# Exploring a nanobody against a SAM-dependent methyltransferase

The target is a SAM-dependent methyltransferase from a Marinilabiliales bacterium.

Target sequence: MSTHSSRENHWNKIYNTKDTTKVSWFQENPSIALELLGKFDIAKTSKIIDVGGGDSRLIDKLIELDYQDVTVLDISRSAINKSRIRLGDDAKKVEWLVVDAAKFKPSTKYDFWYDRAAFHFLTDDDEIDYYINNLNNNITKGGMLILATFSIEGPDQCSGLNIKQYSEKSLNEKLKKHFTKEECFYHDHITPSGGKQNFIYCCFRKK

Starting nanobody, numbered sequentially along the chain: EVQLVESGGGLVQAGGSLRLSCVASGIITDDNLMAWYRQPPGNERDWVATIFQDLTSYADSVKGRFTVSRDNAKNTLYLQMNSLEPEDTATYYCWDDEENIWGQGTLVTVSS

Predicted starting complex, target first:
Amino acid sequence: MSTHSSRENHWNKIYNTKDTTKVSWFQENPSIALELLGKFDIAKTSKIIDVGGGDSRLIDKLIELDYQDVTVLDISRSAINKSRIRLGDDAKKVEWLVVDAAKFKPSTKYDFWYDRAAFHFLTDDDEIDYYINNLNNNITKGGMLILATFSIEGPDQCSGLNIKQYSEKSLNEKLKKHFTKEECFYHDHITPSGGKQNFIYCCFRKK
Amino acid sequence: EVQLVESGGGLVQAGGSLRLSCVASGIITDDNLMAWYRQPPGNERDWVATIFQDLTSYADSVKGRFTVSRDNAKNTLYLQMNSLEPEDTATYYCWDDEENIWGQGTLVTVSS
């Protein structure tokens, strides 16, 4: 109860009080996500979920590129509402889920599951296991999973919260029973203030 | 339980102005996402403007002419409509996202 309420309260406070173009995780152009959609030949009709994508610009690009079945999940209603107002009438084209990823109960399976910097806020083993179980059960066979987290070379905190860093090995160990690793690579995200955050991106295909 | 009531509609000459009000029976705050829609005669309901916190967004057809605002102390959402055109003739509806409720509408008629 208190851990989940604390996380929800934290993120709502951030999005209620800060210019989201100035937060460290902001990406004006989410080029890596778009490149991976192309690389893995994700059809415009594929069922896509962006986990932790509340005020991300990825949804703007997905709509622009005519992806037809997009879900955005975020724990912060305020983050989601910022995206909804930015998108105007186009917001009706998106399924918006205000829910903690650690409690998410999918009603369907996804063809492309994208999580940049949401999963790594789960530091409790029970919450991590729950999330992994959702990946195992709710991604279609042959579907793609993209996890992007701070690497072992990256920060161990974000927004004043602890995060769990990952390596290619540690992500693969959690996922190999039901997923085949397609590739992993490192990328430095440049924050709006000019700082560097090292990410690992790992791409998995559901068996 | 929460009700929305629009007012301020009427007949106006092209080029004129009107201000619509939408009074909520419950408390509204900056955390409410609220919007104005309009339904021209014989057509579907079209989005006009949205407000959330200090952010606003407008349909292309009304940008620069319409301004959405709210007064939380009065539980009231406003739509200031300037430089009205005959194409703005419609029933205007207020919508609250949190309760997913609509007002009953107020008719605006813009004559040439």
């Amino acid at each position: 109860m208190s851990t989940h309420s604390s996380r929800e309260n934290h993120w709502n406070k951030i999005y209620n009080t800060k210019d989201t173009t100035k937060v460290s995780w902001f990406q004006e152009n989410p080029s890596i996500a778009l490149e991976l959609l192309g690389k893995f030949d994700i059809a415009k009709t594929s069922k896509i979920i962006d986990v932790g994508g509340g005020d991300s610009r990825l949804i703007d690009k997905l709509i622009e590129l005519d992806y037809q079945d997009v879900t955005v999940l975020d724990i912060s209603r305020s983050a989601i509402n910022k995206s909804r107002i930015r998108l105007g009438d186009d917001a009706k084209k998106v399924e918006w889920l205000v829910v903690d990823a650690a409690k998410f109960k999918p009603s369907t399976k996804y063809d492309f599951w994208y999580d940049r910097a949401a999963f790594h806020f789960l530091t409790d083993d029970d919450e991590i296991d729950y999330y992994i179980n959702n990946l195992n059960n709710n991604i279609t066979k042959g579907g793609m999973l993209i996890l992007a987290t701070f690497s072992i070379e990256g920060p161990d905190q974000c927004s004043g919260l602890n995060i769990k860093q990952y390596s290619e090995k540690s992500l693969n160990e959690k996922l190999k029973k039901h997923f085949t690793k397609e590739e992993c690579f490192y990328h430095d995200h440049i924050t709006p203030s000019g700082g560097k955050q090292n990410f690992i991106y790992c791409c998995f295909r559901k068996k | 339980e929460v009700q929305l009531v629009e007012s301020g509609g009427g007949l106006v000459q092209a080029g004129g102005s009107l201000r619509l009000s939408c009074v909520a029976s419950g408390i509204i705050t900056d955390d409410n996402l609220m919007a104005w829609y309009r339904q021209p005669p014989g057509n579907e309901r079209d989005w006009v403007a949205t407000i959330f916190q200090d952010l606003t967004s407008y349909a292309d057809s009304v940008k620069g002419r319409f301004t959405v605002s709210r007064d939380n102390a009065k539980n009231t959402l406003y739509l200031q409509m300037n430089s009205l055109e005959p194409e703005d003739t419609a029933t205007y509806y207020c919508w609250d996202d949190e309760e997913n409720i609509w007002g009953q509408g107020t008719l605006v008629t813009v004559s040439s």

All structures and outcomes here are computed predictions, and none has been checked by experiment.

## 1. L55→Q

In the binder's CDR2, L55 rests against target I85. What happens to affinity when L55→Q is introduced?

Result: Predicted affinity falls, so the starting design stays. Glutamine still reaches I85, but its polar amide is probably a poorer partner for that hydrophobic side chain.

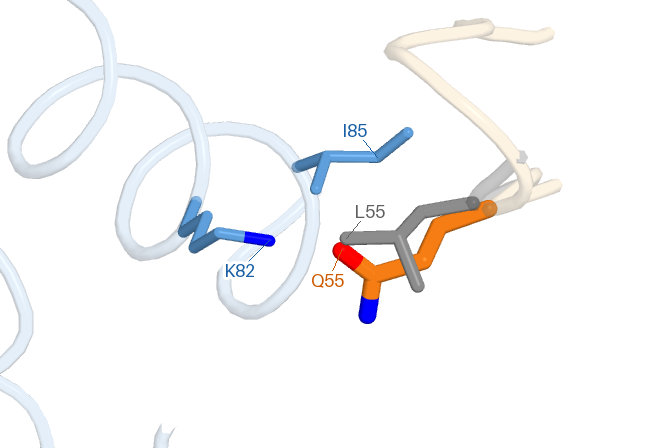
L55→Q beside target K82 and I85, with the old side chain gray, the new one orange and target residues blue. These views use one predicted model apiece and draw its polar contacts as dashes; the text goes by what most predictions agree on, which may be fewer bonds.

## 2. S57→F

The binder's S57, also in CDR2, touches target I85 and hydrogen-bonds to its backbone. Is S57→F deleterious to binding?

Result: Yes, it is predicted to be strongly deleterious, and serine stays. The mutant cannot be placed reliably on the target. Phenylalanine's side chain cannot donate a hydrogen bond, and its rigid ring may fit poorly.

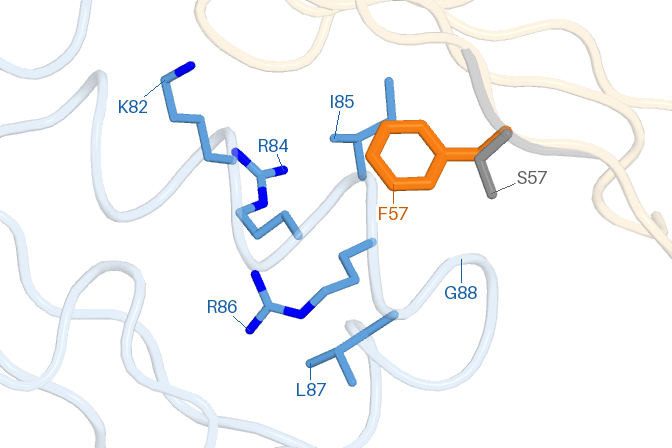
S57→F laid onto the earlier design's pose, near target I85, R86 and G88.

## 3. T50→Y

T50 in CDR2 is another binder residue lying against target I85. Does T50→Y reduce affinity?

Result: No, it leaves predicted affinity about as it is, and the substitution is not kept. Tyrosine retains I85 and also reaches target G88, suggesting room for a ring but little reward for it.

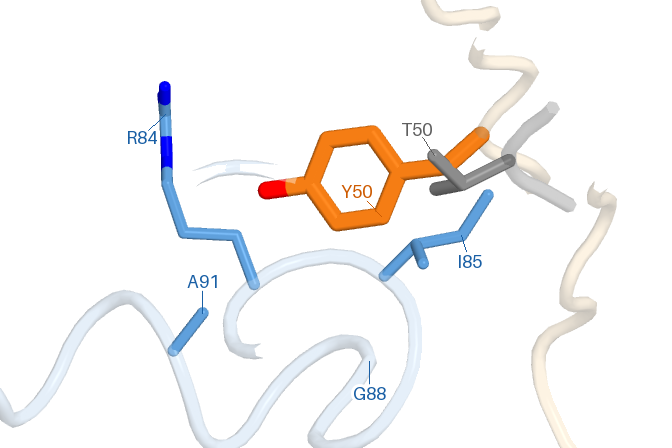
T50→Y with target R84, I85, G88 and A91.

## 4. Q53→N

The binder's Q53, in CDR2, hydrogen-bonds to target N16. What is the net effect on binding of Q53→N?

Result: Essentially no net effect is predicted, so glutamine stays. Asparagine also bonds to N16, which suggests that either length of amide can do the job.

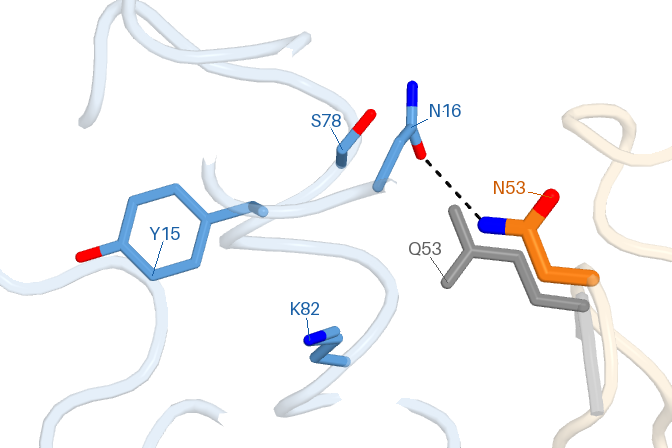
Q53→N with target Y15, N16, S78 and K82.

## 5. W95→K

In the binder's CDR3, W95 only grazes target R84. What happens to binding in the W95→K mutant?

Result: It is expected to stay put, and tryptophan is retained. Lysine makes no lasting contact with the target, while binder E98 gains a salt bridge to target R77. Position 95 may contribute little, or the changes may offset each other.

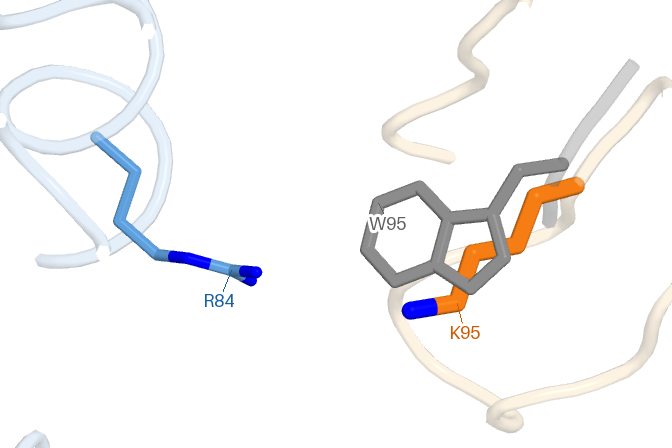
W95→K beside target R84.

## 6. F52→I

The binder's F52, in CDR2, lies across the target's helical residues S78, N81 and K82. What happens to affinity with F52→I?

Result: Predicted affinity falls sharply, and phenylalanine stays. No dependable bound arrangement emerges. A smaller, branched side chain probably cannot cover this stretch of helix as a flat ring does.

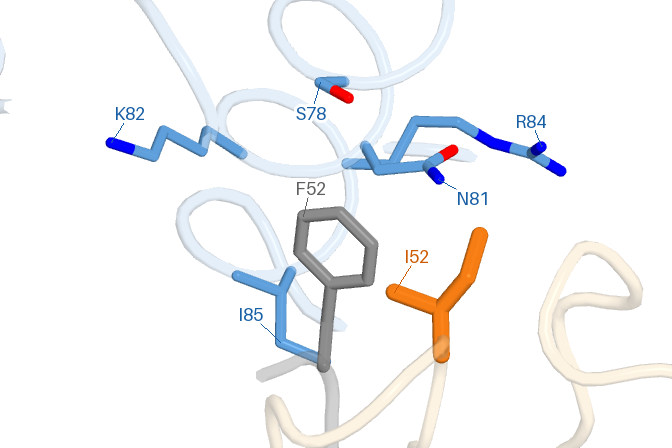
F52→I with target S78, N81, K82, R84 and I85.

## 7. L55→Y

The best design so far still has L55 against target I85. Is L55→Y deleterious to binding?

Result: Yes, severely so in the prediction, and leucine stays. The mutant's position on the target is uncertain. Together with the glutamine result, this suggests that the site prefers a nonpolar side chain of moderate size.

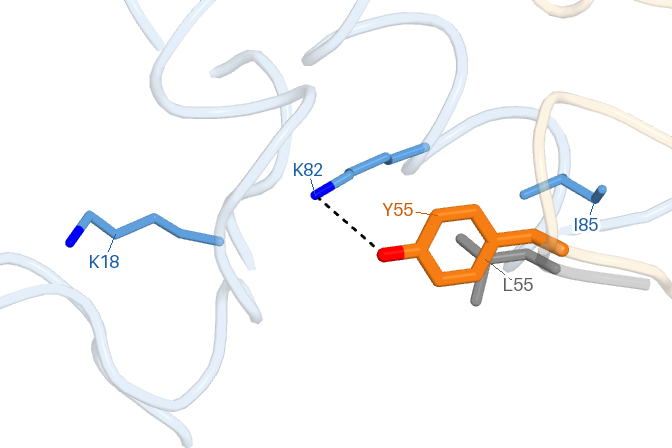
L55→Y with target K18, K82 and I85.

## 8. S57→K

Binder S57 offers a small hydroxyl side chain that touches target I85 and bonds to its backbone. Does S57→K reduce affinity?

Result: No, it raises predicted affinity, and this mutant becomes the best design so far. Lysine keeps the contact with I85 but loses the hydrogen bond, so the contacts alone do not explain the gain. Its flexible chain and charged tip may suit this surface better.

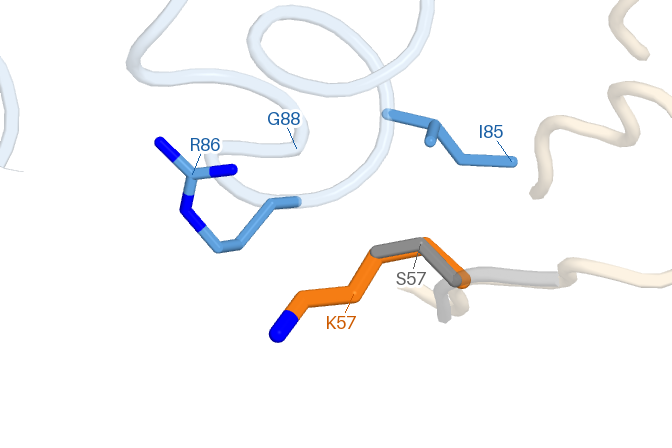
S57→K with target I85, R86 and G88.

## 9. K57→Q

The binder's new K57 leans on target I85. What is the net effect on binding when the best design so far is altered by K57→Q?

Result: A large net loss is predicted, and lysine stays. The mutant has no convincing placement on the target. Glutamine is also flexible and polar, so lysine's positive charge or longer reach may be what counts.

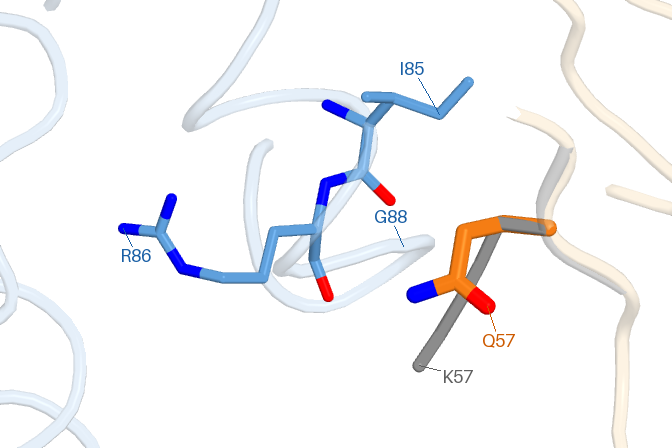
K57→Q laid onto the earlier design's pose, near target I85, R86 and G88.

## 10. L33→S

In the binder's CDR1, L33 sits against target N81 and R84. What happens to binding in the L33→S mutant?

Result: It is expected to go down steeply, so leucine is retained. The complex can no longer be modelled with confidence. Serine is probably too small and polar to fill the space against the helix.

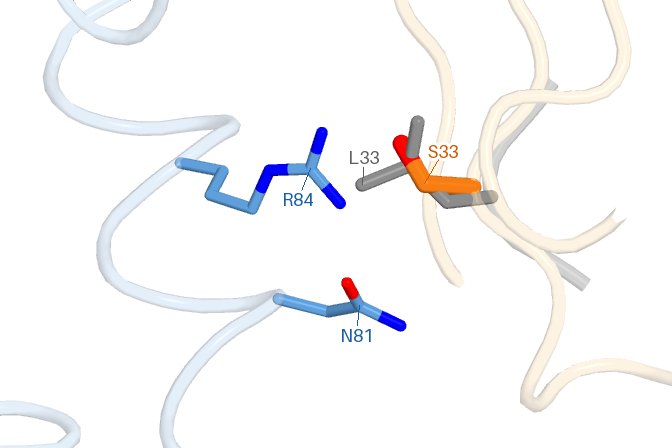
L33→S with target N81 and R84.

## 11. F52→W

The ring of binder F52 covers target S78, N81 and K82. What happens to affinity when F52→W is introduced?

Result: Predicted affinity rises, and the best design so far now carries F52→W/S57→K. Tryptophan touches the same residues, probably covering them more fully. Read alongside isoleucine, it points to a preference for a broad aromatic face.

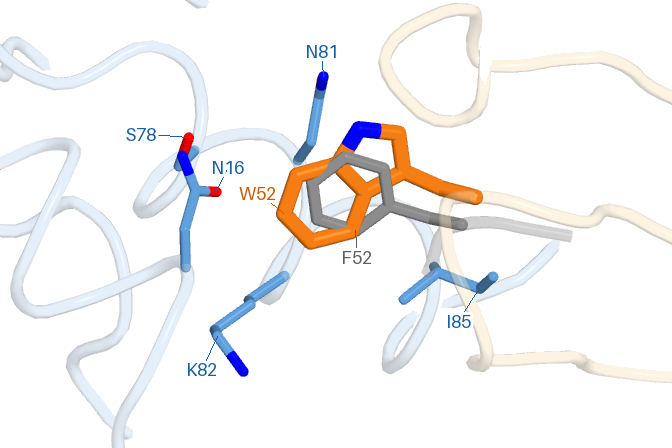
F52→W with target N16, S78, N81, K82 and I85.

## 12. L33→F

Binder L33 meets target N81 and R84 with a branched, nonpolar side chain. Is L33→F deleterious to binding?

Result: No, it is predicted to be advantageous, and it is carried forward. Phenylalanine keeps those neighbors and adds target I85. The progression from serine through leucine to phenylalanine suggests that more nonpolar surface helps here.

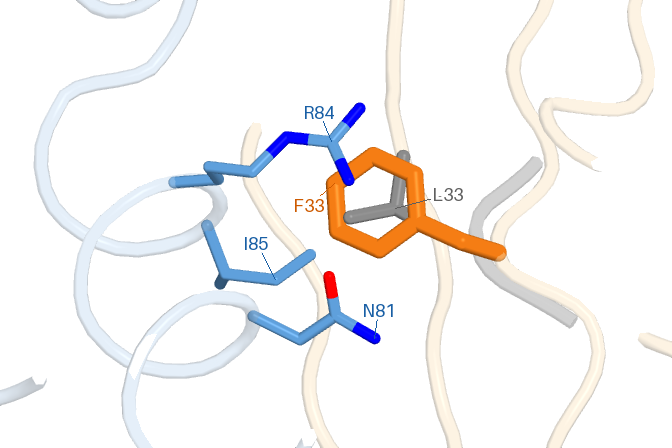
L33→F with target N81, R84 and I85.

## 13. D97→F

In the binder's CDR3, D97 forms a salt bridge with target R84. Does D97→F reduce affinity?

Result: Yes, it greatly reduces predicted affinity, and aspartate stays. The ring rests against R84 but cannot pair with its charge. Binder E98 gains contact and a salt bridge with target R77, which apparently does not compensate.

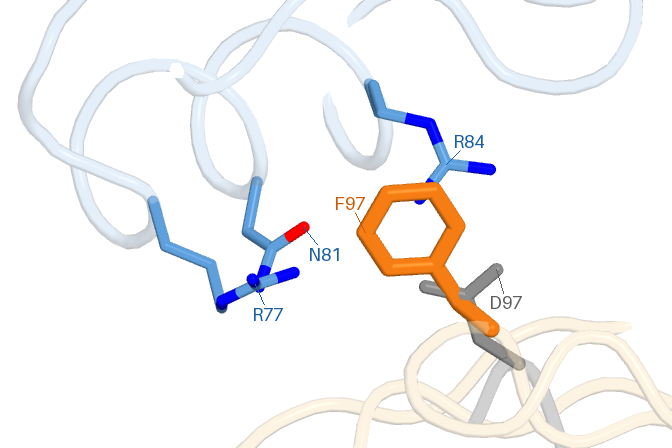
D97→F with target R77, N81 and R84.

## 14. D97→Y

Binder D97 remains paired with target R84. What is the net effect on binding of D97→Y?

Result: A large net loss is predicted, and aspartate again stays. Tyrosine touches R84, while binder D31 and E98 form salt bridges to target R77, with D31 adding a backbone hydrogen bond to it. Both aromatic substitutions suggest that the charge pair at R84 matters more than these new contacts.

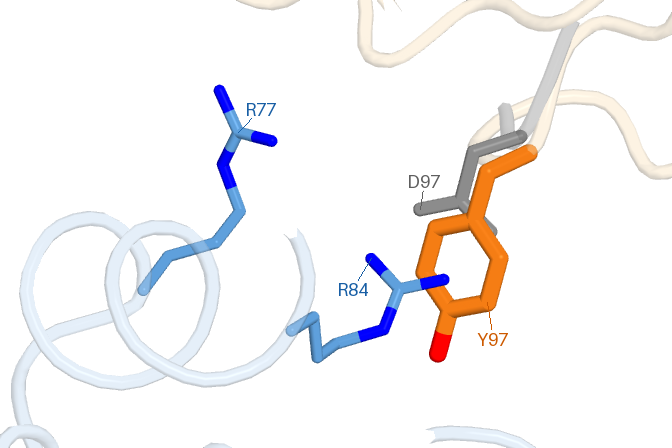
D97→Y with target R77 and R84.

## 15. K57→Y

In the best design so far, binder K57 touches target I85 and now also hydrogen-bonds to the backbone of target R86. What happens to binding in the K57→Y mutant?

Result: It is expected to drop a long way, so lysine is kept. No trustworthy binding position is found. As with phenylalanine, a rigid ring may fit badly here, and lysine's charged tip is lost too.

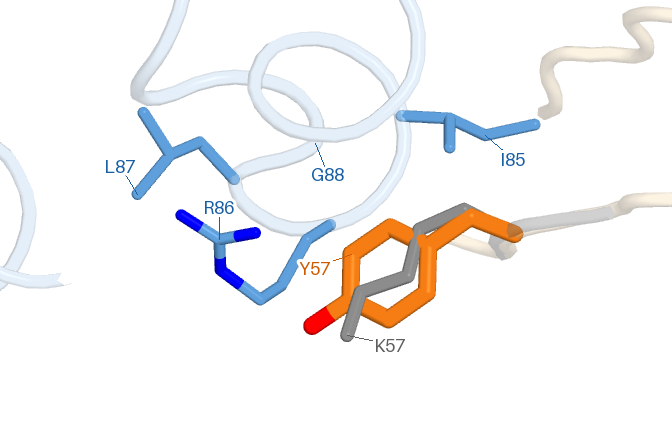
K57→Y with target I85, R86, L87 and G88.

## The final design and what the target favors

The best design overall is L33→F/F52→W/S57→K. It is predicted to bind far better than the starting nanobody, with moderate confidence in the modelled interface.

Final sequence: EVQLVESGGGLVQAGGSLRLSCVASGIITDDNFMAWYRQPPGNERDWVATIWQDLTKYADSVKGRFTVSRDNAKNTLYLQMNSLEPEDTATYYCWDDEENIWGQGTLVTVSS

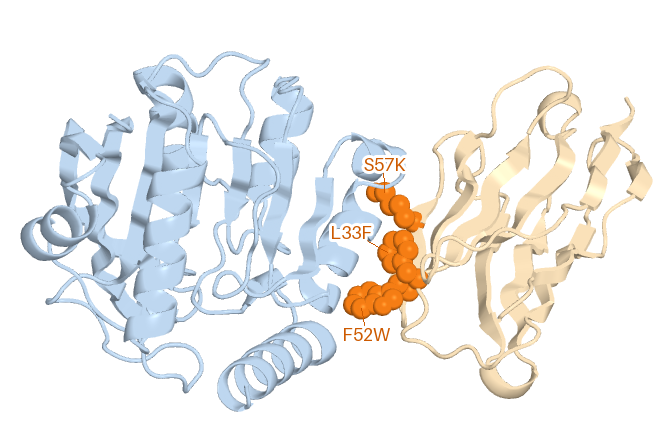
The final complex, with the target pale blue, the binder pale orange and the side chains of L33→F/F52→W/S57→K as orange spheres.

The predictions favor a binder that covers the target's helical stretch from S78 to R86. Large aromatic side chains suit two binder positions: phenylalanine at 33, against target N81, R84 and I85, and tryptophan at 52, over target S78, N81 and K82. Around them, the favored residues are leucine at 55 against target I85, lysine at 57 near target I85 and the R86 backbone, and aspartate at 97 to pair with target R84.

Binder positions 50, 53 and 95 each tolerate the one alternative tried, without predicted benefit. The binder's framework residue W47 touches target G88 and D89, but its importance is untested.

The predictions argue against smaller side chains at 33 and 52, glutamine or tyrosine at 55, glutamine or an aromatic ring at 57, and trading the negative charge at 97 for a ring.